Target, a PTS sugar transporter subunit IIA from Holdemanella: MLSIFKRKEKEVNTVVCSDDEFVAVANGTLVPLESVSDPAFASKMMGDGIAIELSEGTICAPCNGTLDVAYPTGHAFGITRNDGVGMIIHIGVNTVESNGKGFEVLASQGQTVKAGDPLVKVDLKTLSKKYDMVTMLIVTDPNEKEISFIDCQEVKKGQVISK

Starting binder, a nanobody: DVQLQESGGGLVQAGGSLRLSCAASGSTSLFFIMGWWRQAPGKEREFVARITSRGYRDLADSVKGRFTISIDSAENTLALQMNRLKPEDTAVYYCFAFPPRYYWGQGTQVTVSS

The two are predicted to dock like this:
């Protein structure tokens, strides 16, 4: 009984995020999207954005919005922010090839989310042996908004990273 | 697995029009982004246009006002309407889709004669 109450209370998301903000999806280091190892992402083929070198494996929603796409493999998510901005969260490079190994999907397609809500748990130690686990946040639909990110630095999960 | 098949390429006079189509084997609901890239002989592949599942469209400056990208929901196909074609539009046009991974079609030749 005590563990059930502890888990329920510990699941309370304390992230403060406005409907026009993005937050860091995990603890890690922000790096330029251009620096990632996959040329299609680095050349902004899928859109402009930013990347994060993960220091932990629990990936959270980067904004308040709707989870339009959640692949069962757990490596990619599409989210529409409440103000209409579209983003893909792509976890690692070529990680679809794991066929879901090392990914525990915690959220459902169609779900309404708040920034900081858990999306997927990633076995970072195991996956990093085979894959570059840099995680990309790609703005696919700017919805006529100016979207920019803070300077590359160490960040904590839920820290506002948009300007 | 997913296969992308382009159609609609060919030879056209400058000022003419062509409509390219791209059909995916499997489910198009799996893709978040679809688009078109092109490659002229001796040049690197360059961006032409993309469309998201939410209907956001982005076109290269060199084709804005002349090309239109759309999804035909009745046929479940990606289309590129190319108007007022110029010789510099001559290239192999590739259909592109992403995610769960990025996929390329085999390409369709567009040749614009003066």
């Amino acid at each position: 009984m005590l563990s059930i109450f502890k888990r329920k209370e510990k699941e309370v998301n304390t992230v403060v995020c406005s409907d026009d903000e993005f937050v860091a999806v995990a603890n890690g280091t922000l790096v330029p999207l251009e620096s990632v190892s996959d040329p299609a992402f680095a050349s902004k083929m899928m859109g402009d954005g930013i990347a994060i070198e993960l220091s932990e494996g629990t990936i959270c929603a980067p904004c308040n919005g709707t989870l339009d796409v959640a692949y069962p493999t757990g490596h990619a998510f599409g989210i529409t922010r409440n103000d209409g901005v579209g983003m893909i969260i792509h976890i690692g490079v070529n990680t679809v090839e794991s066929n879901g190994k090392g990914f525990e999907v915690l959220a459902s397609q169609g779900q309404t989310v708040k920034a900081g809500d858990p999306l997927v748990k990633v076995d970072l130690k195991t996956l990093s042996k085979k894959y570059d686990m840099v995680t990309m946040l790609i703005v696919t639909d700017p919805n006529e908004k100016e979207i920019s990110f803070i300077d590359c630095q160490e960040v904590k999960k839920g820290q506002v990273i948009s300007k | 697995d997913v296969q992308l098949q382009e159609s609609g390429g060919g030879l056209v006079q400058a000022g003419g029009s062509l409509r390219l189509s791209c059909a995916a084997s499997g489910s198009t609901s799996l893709f978040f982004i679809m688009g078109w890239w092109r490659q002229a002989p001796g040049k690197e592949r360059e961006f032409v246009a993309r469309i998201t599942s939410r209907g956001y469209r982005d076109l290269a400056d060199s084709v804005k006002g002349r090309f239109t990208i759309s999804i035909d929901s009745a046929e479940n196909t990606l289309a590129l309407q190319m108007n007022r074609l110029k010789p510099e539009d001559t290239a192999v046009y590739y259909c592109f889709a992403f995610p769960p991974r990025y996929y390329w079609g085999q390409g369709t030749q567009v040749t614009v004669s003066s």

The site on the target takes in a loop bearing Met45 and Met46, strand residues including Ile88, His90 and Thr140, and a loop bearing Tyr71 and His75. The acidic Asp38, Asp68 and Asp141 lie around it. Every structure and outcome here is computed rather than measured. Numbering runs sequentially along each chain, not by an antibody scheme. Each mutant is built on and compared with the parent, the best design so far.

## Positions 30, 98 and 100

The binder's Leu30 and Pro100 make backbone hydrogen bonds to the target's Tyr71 and His75 respectively, while Phe98 rests against Phe41, Met46, Ile88 and His90. Is binding preserved, improved or reduced following L30A, F98Q and P100T?

Reduced, by prediction. Ala30 keeps its bond, Thr100 loses the one to His75, and Gln98 only grazes the target. A polar amide probably suits this largely hydrophobic patch poorly, though no change is tested alone.

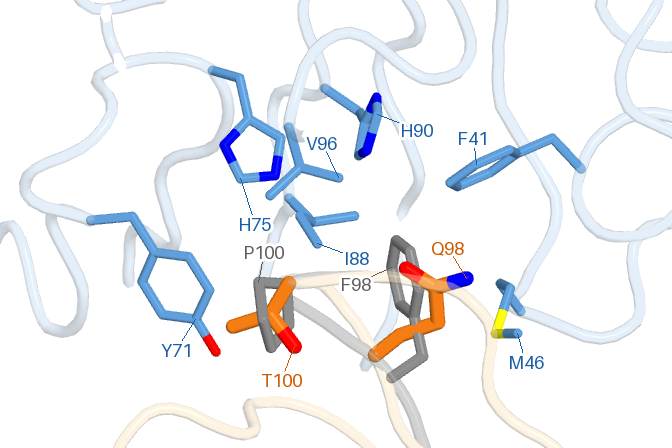
F98Q and P100T near the target's Met46, His75 and Ile88, with old side chains gray, new ones orange and target residues blue. These views use one predicted model apiece and draw its polar contacts as dashes; the discussion ignores those that don't recur across predictions.

## Position 102

In CDR3, Tyr102 hydrogen-bonds to the target's Asp38 and lies against Ala40 and Met46. Would you say Y102S pushes affinity up or down?

Neither direction, the prediction suggests. Ser102 merely brushes Ala40, while the binder's Arg50 gains a bond to the target's Met46 backbone. The tyrosine's contacts seem dispensable.

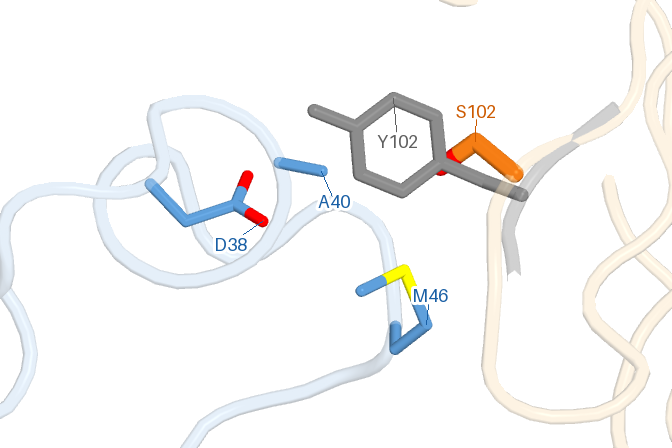
Y102S beside the target's Asp38, Ala40 and Met46.

## Position 30

Leu30, in CDR1, holds the target's Tyr71 through its backbone. Your verdict on L30Y?

Neutral, as modelled. Tyr30 loses that bond and hardly reaches the target's Val69, while the binder's Thr52 gains a bond to Asp141. Position 30 appears to contribute little.

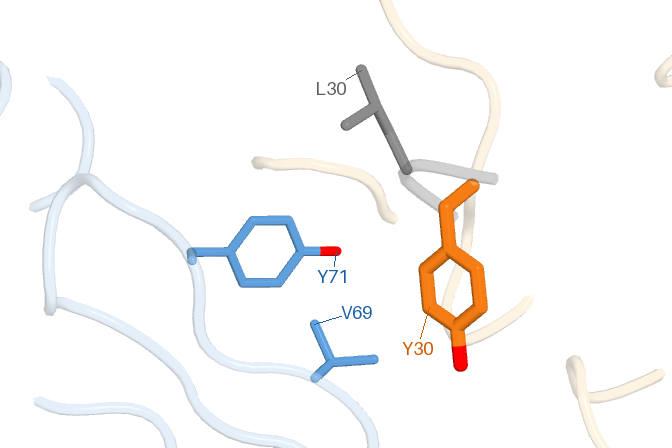
L30Y near the target's Val69 and Tyr71.

## Positions 31, 96 and 100

The binder's Phe31 grazes the target's Tyr71, Phe96 covers Met45 and Met46, and Pro100 contacts Tyr71 and His75. What do F31A, F96H and P100R do to binding?

They greatly weaken predicted binding. Arg100 keeps the proline's contacts, but Ala31 has no steady partner and His96 scarcely meets Met46. A polar ring may suit the methionines badly, though any of the changes could be responsible.

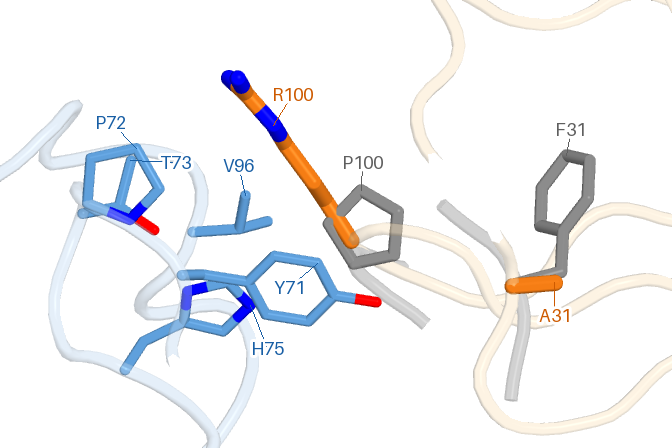
P100R and F31A near the target's Tyr71 and His75.

## Position 52

Thr52, in CDR2, lightly touches the target's Thr140 and Asp141. In which direction does T52H shift affinity?

Downward; computed affinity drops. Yet His52 packs against Thr140 and hydrogen-bonds to it, so the contacts do not explain the loss.

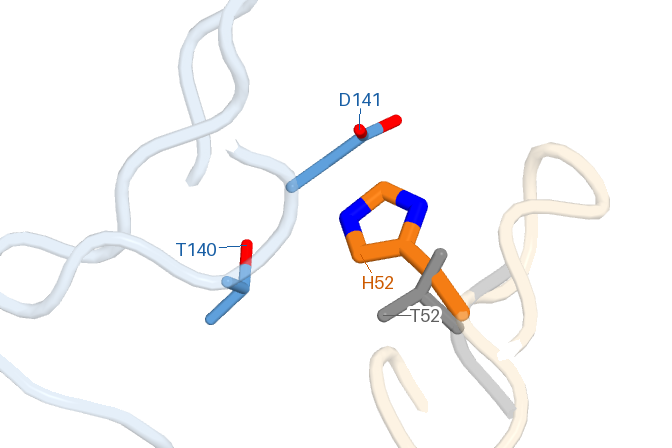
T52H beside the target's Thr140 and Asp141.

## Positions 30, 98 and 101

The binder's Leu30 bonds to the target's Tyr71, Phe98 occupies the patch around Ile88, and Arg101 leans on the target's Val96. Is binding preserved, improved or reduced following L30W, F98Y and R101M?

Preserved, in the model. Trp30 moves to Val69, Met101 still meets Val96, and Tyr98 keeps the ring's packing while adding a hydrogen bond to His90. Retaining an aromatic ring at 98 may matter more than that extra bond.

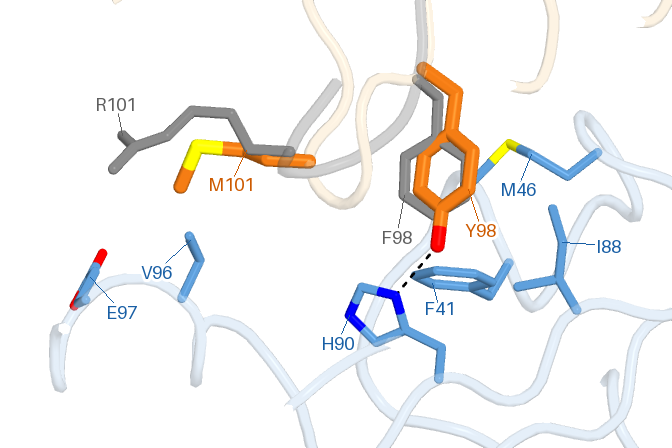
F98Y and R101M near the target's Ile88, His90 and Val96.

## Positions 32, 33 and 98

The binder's Phe32 and Ile33 share the target's Ile88 and Thr140, and also touch Val69 and Met46 respectively. Phe98 sits on the same Ile88 patch. Do F32I, I33V and F98W push affinity up or down?

Up, by prediction, and this mutant becomes the parent. Trp98 keeps the old contacts and reaches the target's Ile138. Ile32 retains Val69 and Ile88, Val33 retains Thr140, and the binder's Thr52 bonds to Asp141. The larger ring plausibly covers more hydrophobic surface, perhaps helped by smaller neighbours.

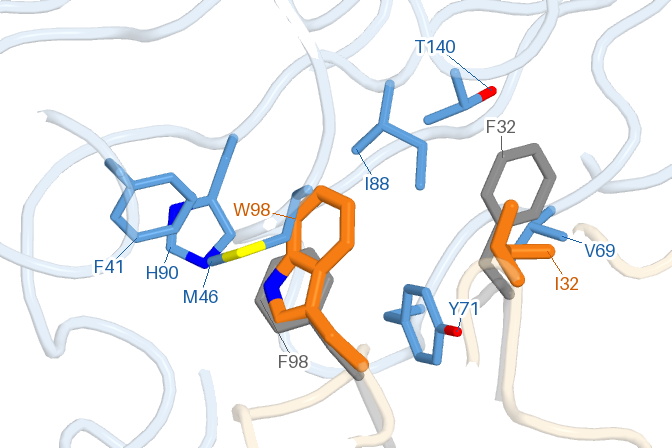
F98W and F32I near the target's Met46, Val69 and Ile88.

## Positions 33, 52 and 96

The binder's Val33 now rests on the target's Thr140, Thr52 bonds to Asp141, and Phe96 covers Met45 and Met46. Your verdict on V33A, T52S and F96W?

Detrimental, as computed. Trp96 keeps both methionines, but Ala33 loses steady contact and Ser52 loses the bond. Trimming these side chains may loosen the fit around Thr140 and Asp141.

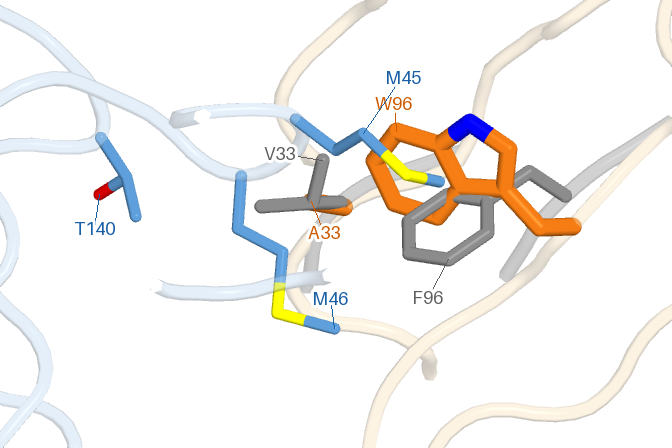
F96W and V33A near the target's Met45, Met46 and Thr140.

## Positions 54, 96 and 102

The binder's Arg54 bonds to the target's Thr80, Phe96 lies on the methionines, and Tyr102 bonds to Asp38. What do R54K, F96V and Y102K do to binding?

Nothing notable; predicted binding holds steady. Lys54 forms a salt bridge with Asp68 and Lys102 with Asp38, while the binder's Val96 only skims Met46. The charge pairs may offset the lost packing.

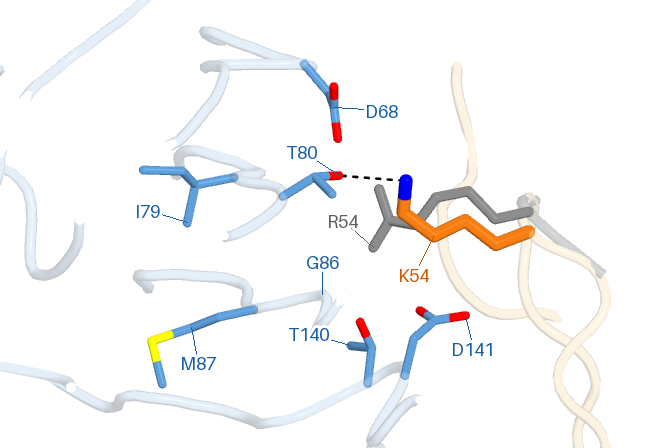
R54K near the target's Asp68, Thr80 and Asp141.

## Position 102 again

The parent's Tyr102 still contacts the target's Asp38, Ala40 and Met46. In which direction does Y102L shift affinity?

Upward; predicted affinity rises, and Leu102 is carried forward. It makes only glancing contact with Ala40 and Met46, but the binder's Val33 and Arg50 now pack against Met46. The gain may be indirect, and since serine was neutral earlier, removing the ring is not the whole explanation.

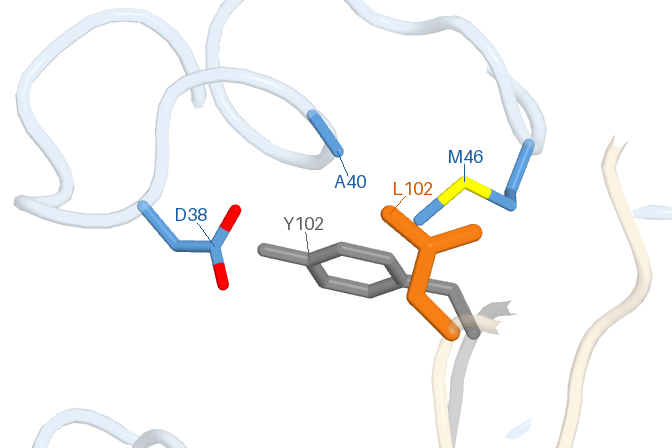
Y102L beside the target's Asp38, Ala40 and Met46.

## Position 30 again

The binder's Leu30 still makes its backbone bond to the target's Tyr71. Is binding preserved, improved or reduced following L30S?

Preserved, the model suggests. Ser30 drops the bond and just brushes Tyr71. With both tyrosine and serine tolerated, this position looks permissive.

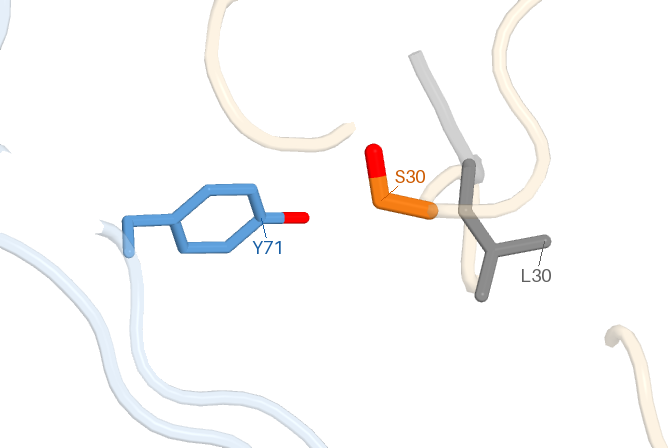
L30S beside the target's Tyr71.

## Positions 30, 56 and 101

The binder's Leu30 bonds to the target's Tyr71, Tyr56 lies against Asp141 and Pro142, and Arg101 meets Val96. Do L30M, Y56R and R101Y push affinity up or down?

Sharply down, by prediction. Arg56 adds a salt bridge to Asp141, but the binder's Thr52 loses its bond to that residue. Met30 only grazes Tyr71, and Tyr101 keeps Val96. Arginine may disturb the arrangement around Asp141, though its effect is not isolated.

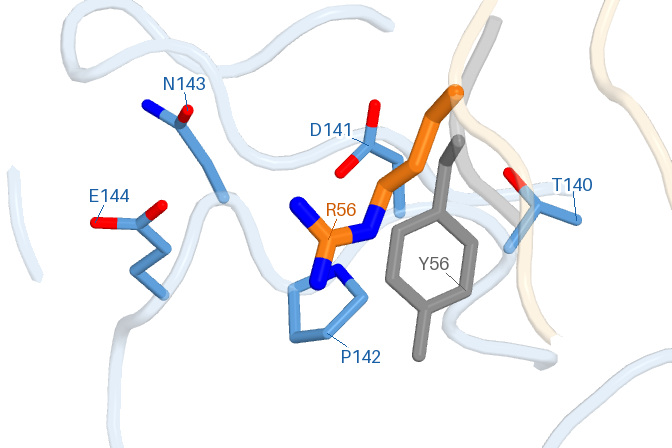
Y56R near the target's Asp141 and Pro142.

## Positions 99, 100 and 102

The binder's Pro99 and Pro100 press on the target's Tyr71, Pro100 also bonds to His75, and Leu102 skims Ala40 and Met46. Your verdict on P99N, P100E and L102S?

Beneficial, as modelled, and this becomes the parent. Asn99 hydrogen-bonds to Tyr71, Glu100 makes backbone bonds to Tyr71 and His75 and reaches Val96, and Ser102 brushes Ala40. The binder's Arg50 gains bonds to the Met46 and Thr140 backbones. Replacing the prolines frees backbone NH groups and may let CDR3 settle differently.

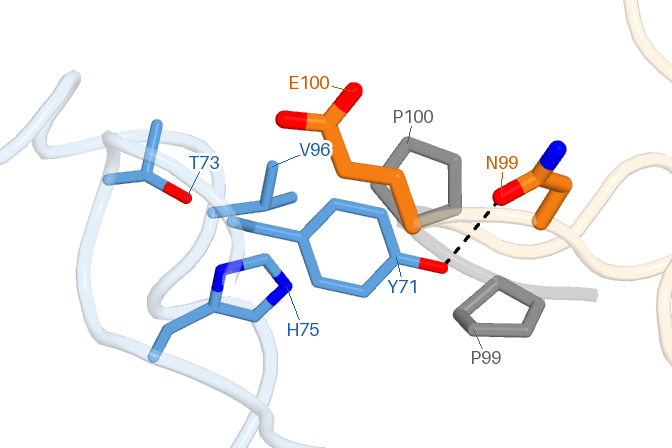
P100E and P99N near the target's Tyr71, His75 and Val96.

## Positions 54, 98 and 100

The binder's Arg54 pairs with the target's Asp68 and bonds to Thr80 and Gly84. Trp98 spans Met46, Tyr71, Ala76 and Ile88, and Glu100 holds Tyr71 and His75. What do R54H, W98L and E100L do to binding?

They weaken predicted binding severely. No reliable placement of the binder emerges, so new contacts cannot be read. Losing both a long cation and a broad ring may remove too much support.

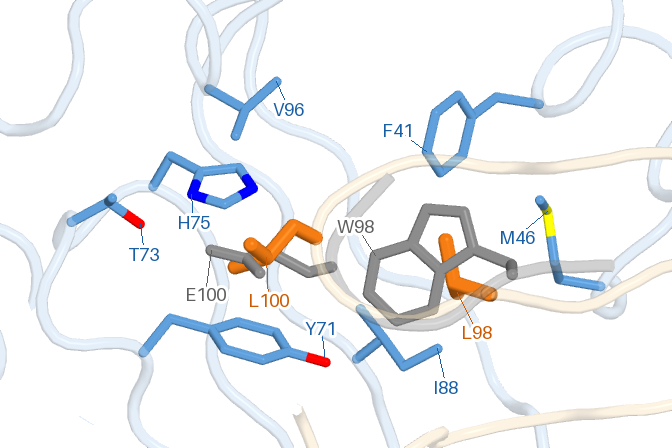
E100L and W98L near the target's Met46, Tyr71 and Ile88.

## Position 98

The parent's Trp98 stretches from the target's Met46 and Ile88 to Tyr71 and Ala76. In which direction does W98F shift affinity?

Downward; computed affinity falls. Phe98 keeps Met46 and Ile88 and touches His90, but misses Tyr71 and Ala76. This change stands alone, so it supports the idea that the larger ring fills the patch better.

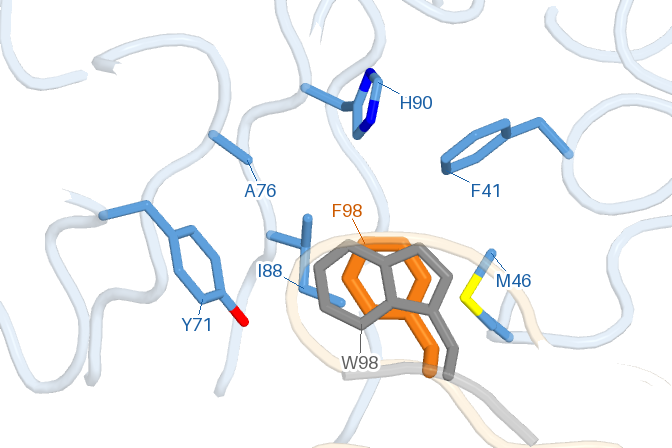
W98F among the target's Met46, Tyr71, Ala76 and Ile88.

## Position 35

The binder's Gly35 is in faint contact with the target's Met45. Is binding preserved, improved or reduced following G35R?

Reduced, in the prediction. Arg35 packs against Met45 and bonds to the target's backbone there and at Lys44, but the binder's Phe47 and Arg50 lose their packing on Met45. The long side chain probably displaces useful neighbours.

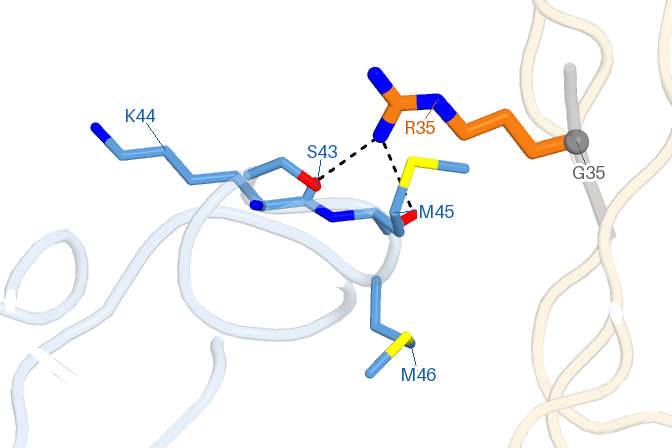
G35R beside the target's Lys44, Met45 and Met46.

## Positions 32, 101 and 102

The binder's Ile32 grazes the target's Val69, Tyr71 and Ile88, Arg101 leans on Val96, and Ser102 brushes Ala40. Do I32V, R101T and S102N push affinity up or down?

Down, as computed. All the new residues touch only lightly, and the binder's Phe47 and Arg50 slip off Met45. Threonine may be too short to cover the target's Val96, as arginine, methionine and tyrosine do, but the cause is uncertain.

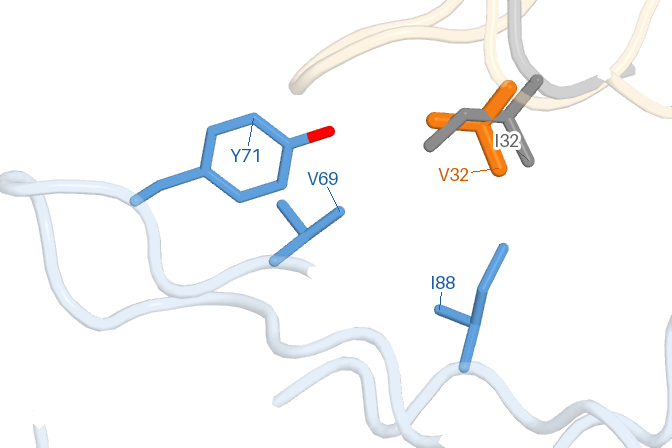
I32V near the target's Val69, Tyr71 and Ile88.

## Positions 50, 99 and 100

The binder's Arg50 packs against both methionines and bonds to the target's Met46 and Thr140 backbones. Asn99 bonds to Tyr71, and Glu100 to Tyr71 and His75. Your verdict on R50K, N99Q and E100I?

Detrimental, by prediction. Ile100 and Lys50 keep the hydrogen bonds, but Lys50 loses the methionine packing and Gln99 loses its bond. Arginine's flat head group and asparagine's shorter reach may fit better.

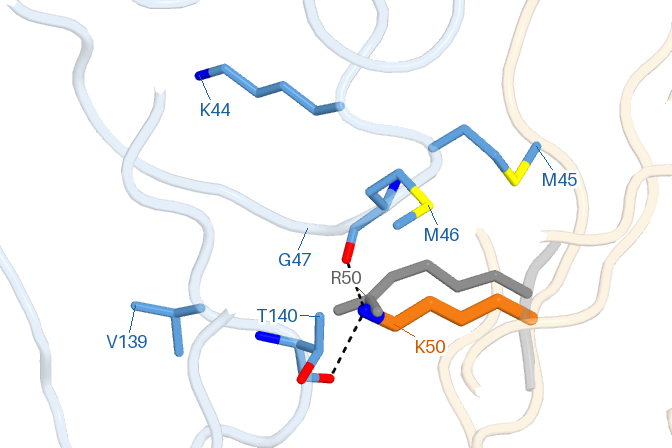
R50K near the target's Met45, Met46 and Thr140.

## What does this target want?

The best design carries F32I, I33V, F98W, P99N, P100E and Y102S. It is predicted to bind far better than the start, with a confidently modelled interface.

Its sequence: DVQLQESGGGLVQAGGSLRLSCAASGSTSLFIVMGWWRQAPGKEREFVARITSRGYRDLADSVKGRFTISIDSAENTLALQMNRLKPEDTAVYYCFAWNERSYWGQGTQVTVSS

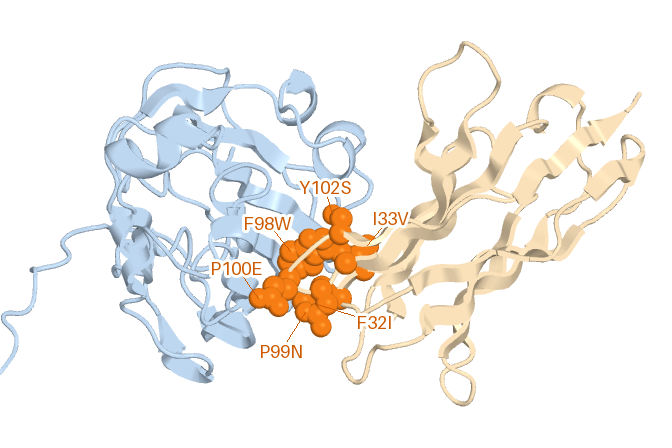
The final complex, with the target pale blue, the binder pale orange and side chains that differ from the start as orange spheres.

The predictions favor a large aromatic at binder position 98, with tryptophan best, over the target's Met46, Tyr71, Ala76 and Ile88. They favor hydrophobic cover for Met45 and Met46, supplied by the binder's Val33, Trp37, Phe47 and Phe96, with Arg50 alongside and position 35 left as glycine.

Around that core, the favored design uses polar contacts. The binder's Asn99 and the backbone at 100 hold the target's Tyr71 and His75, Thr52 and Tyr56 meet Asp141, and a long cation at 54 faces Asp68. A long side chain at 101 covers the target's Val96. Position 30 is permissive, and 102 needs no ring.

The predictions disfavor histidine at 52, arginine at 35 and, on the weaker evidence of combined changes, non-aromatic residues at 98, histidine at 96 and arginine at 56. An added hydrogen bond or salt bridge is no assurance of better predicted binding, especially when neighbouring contacts give way.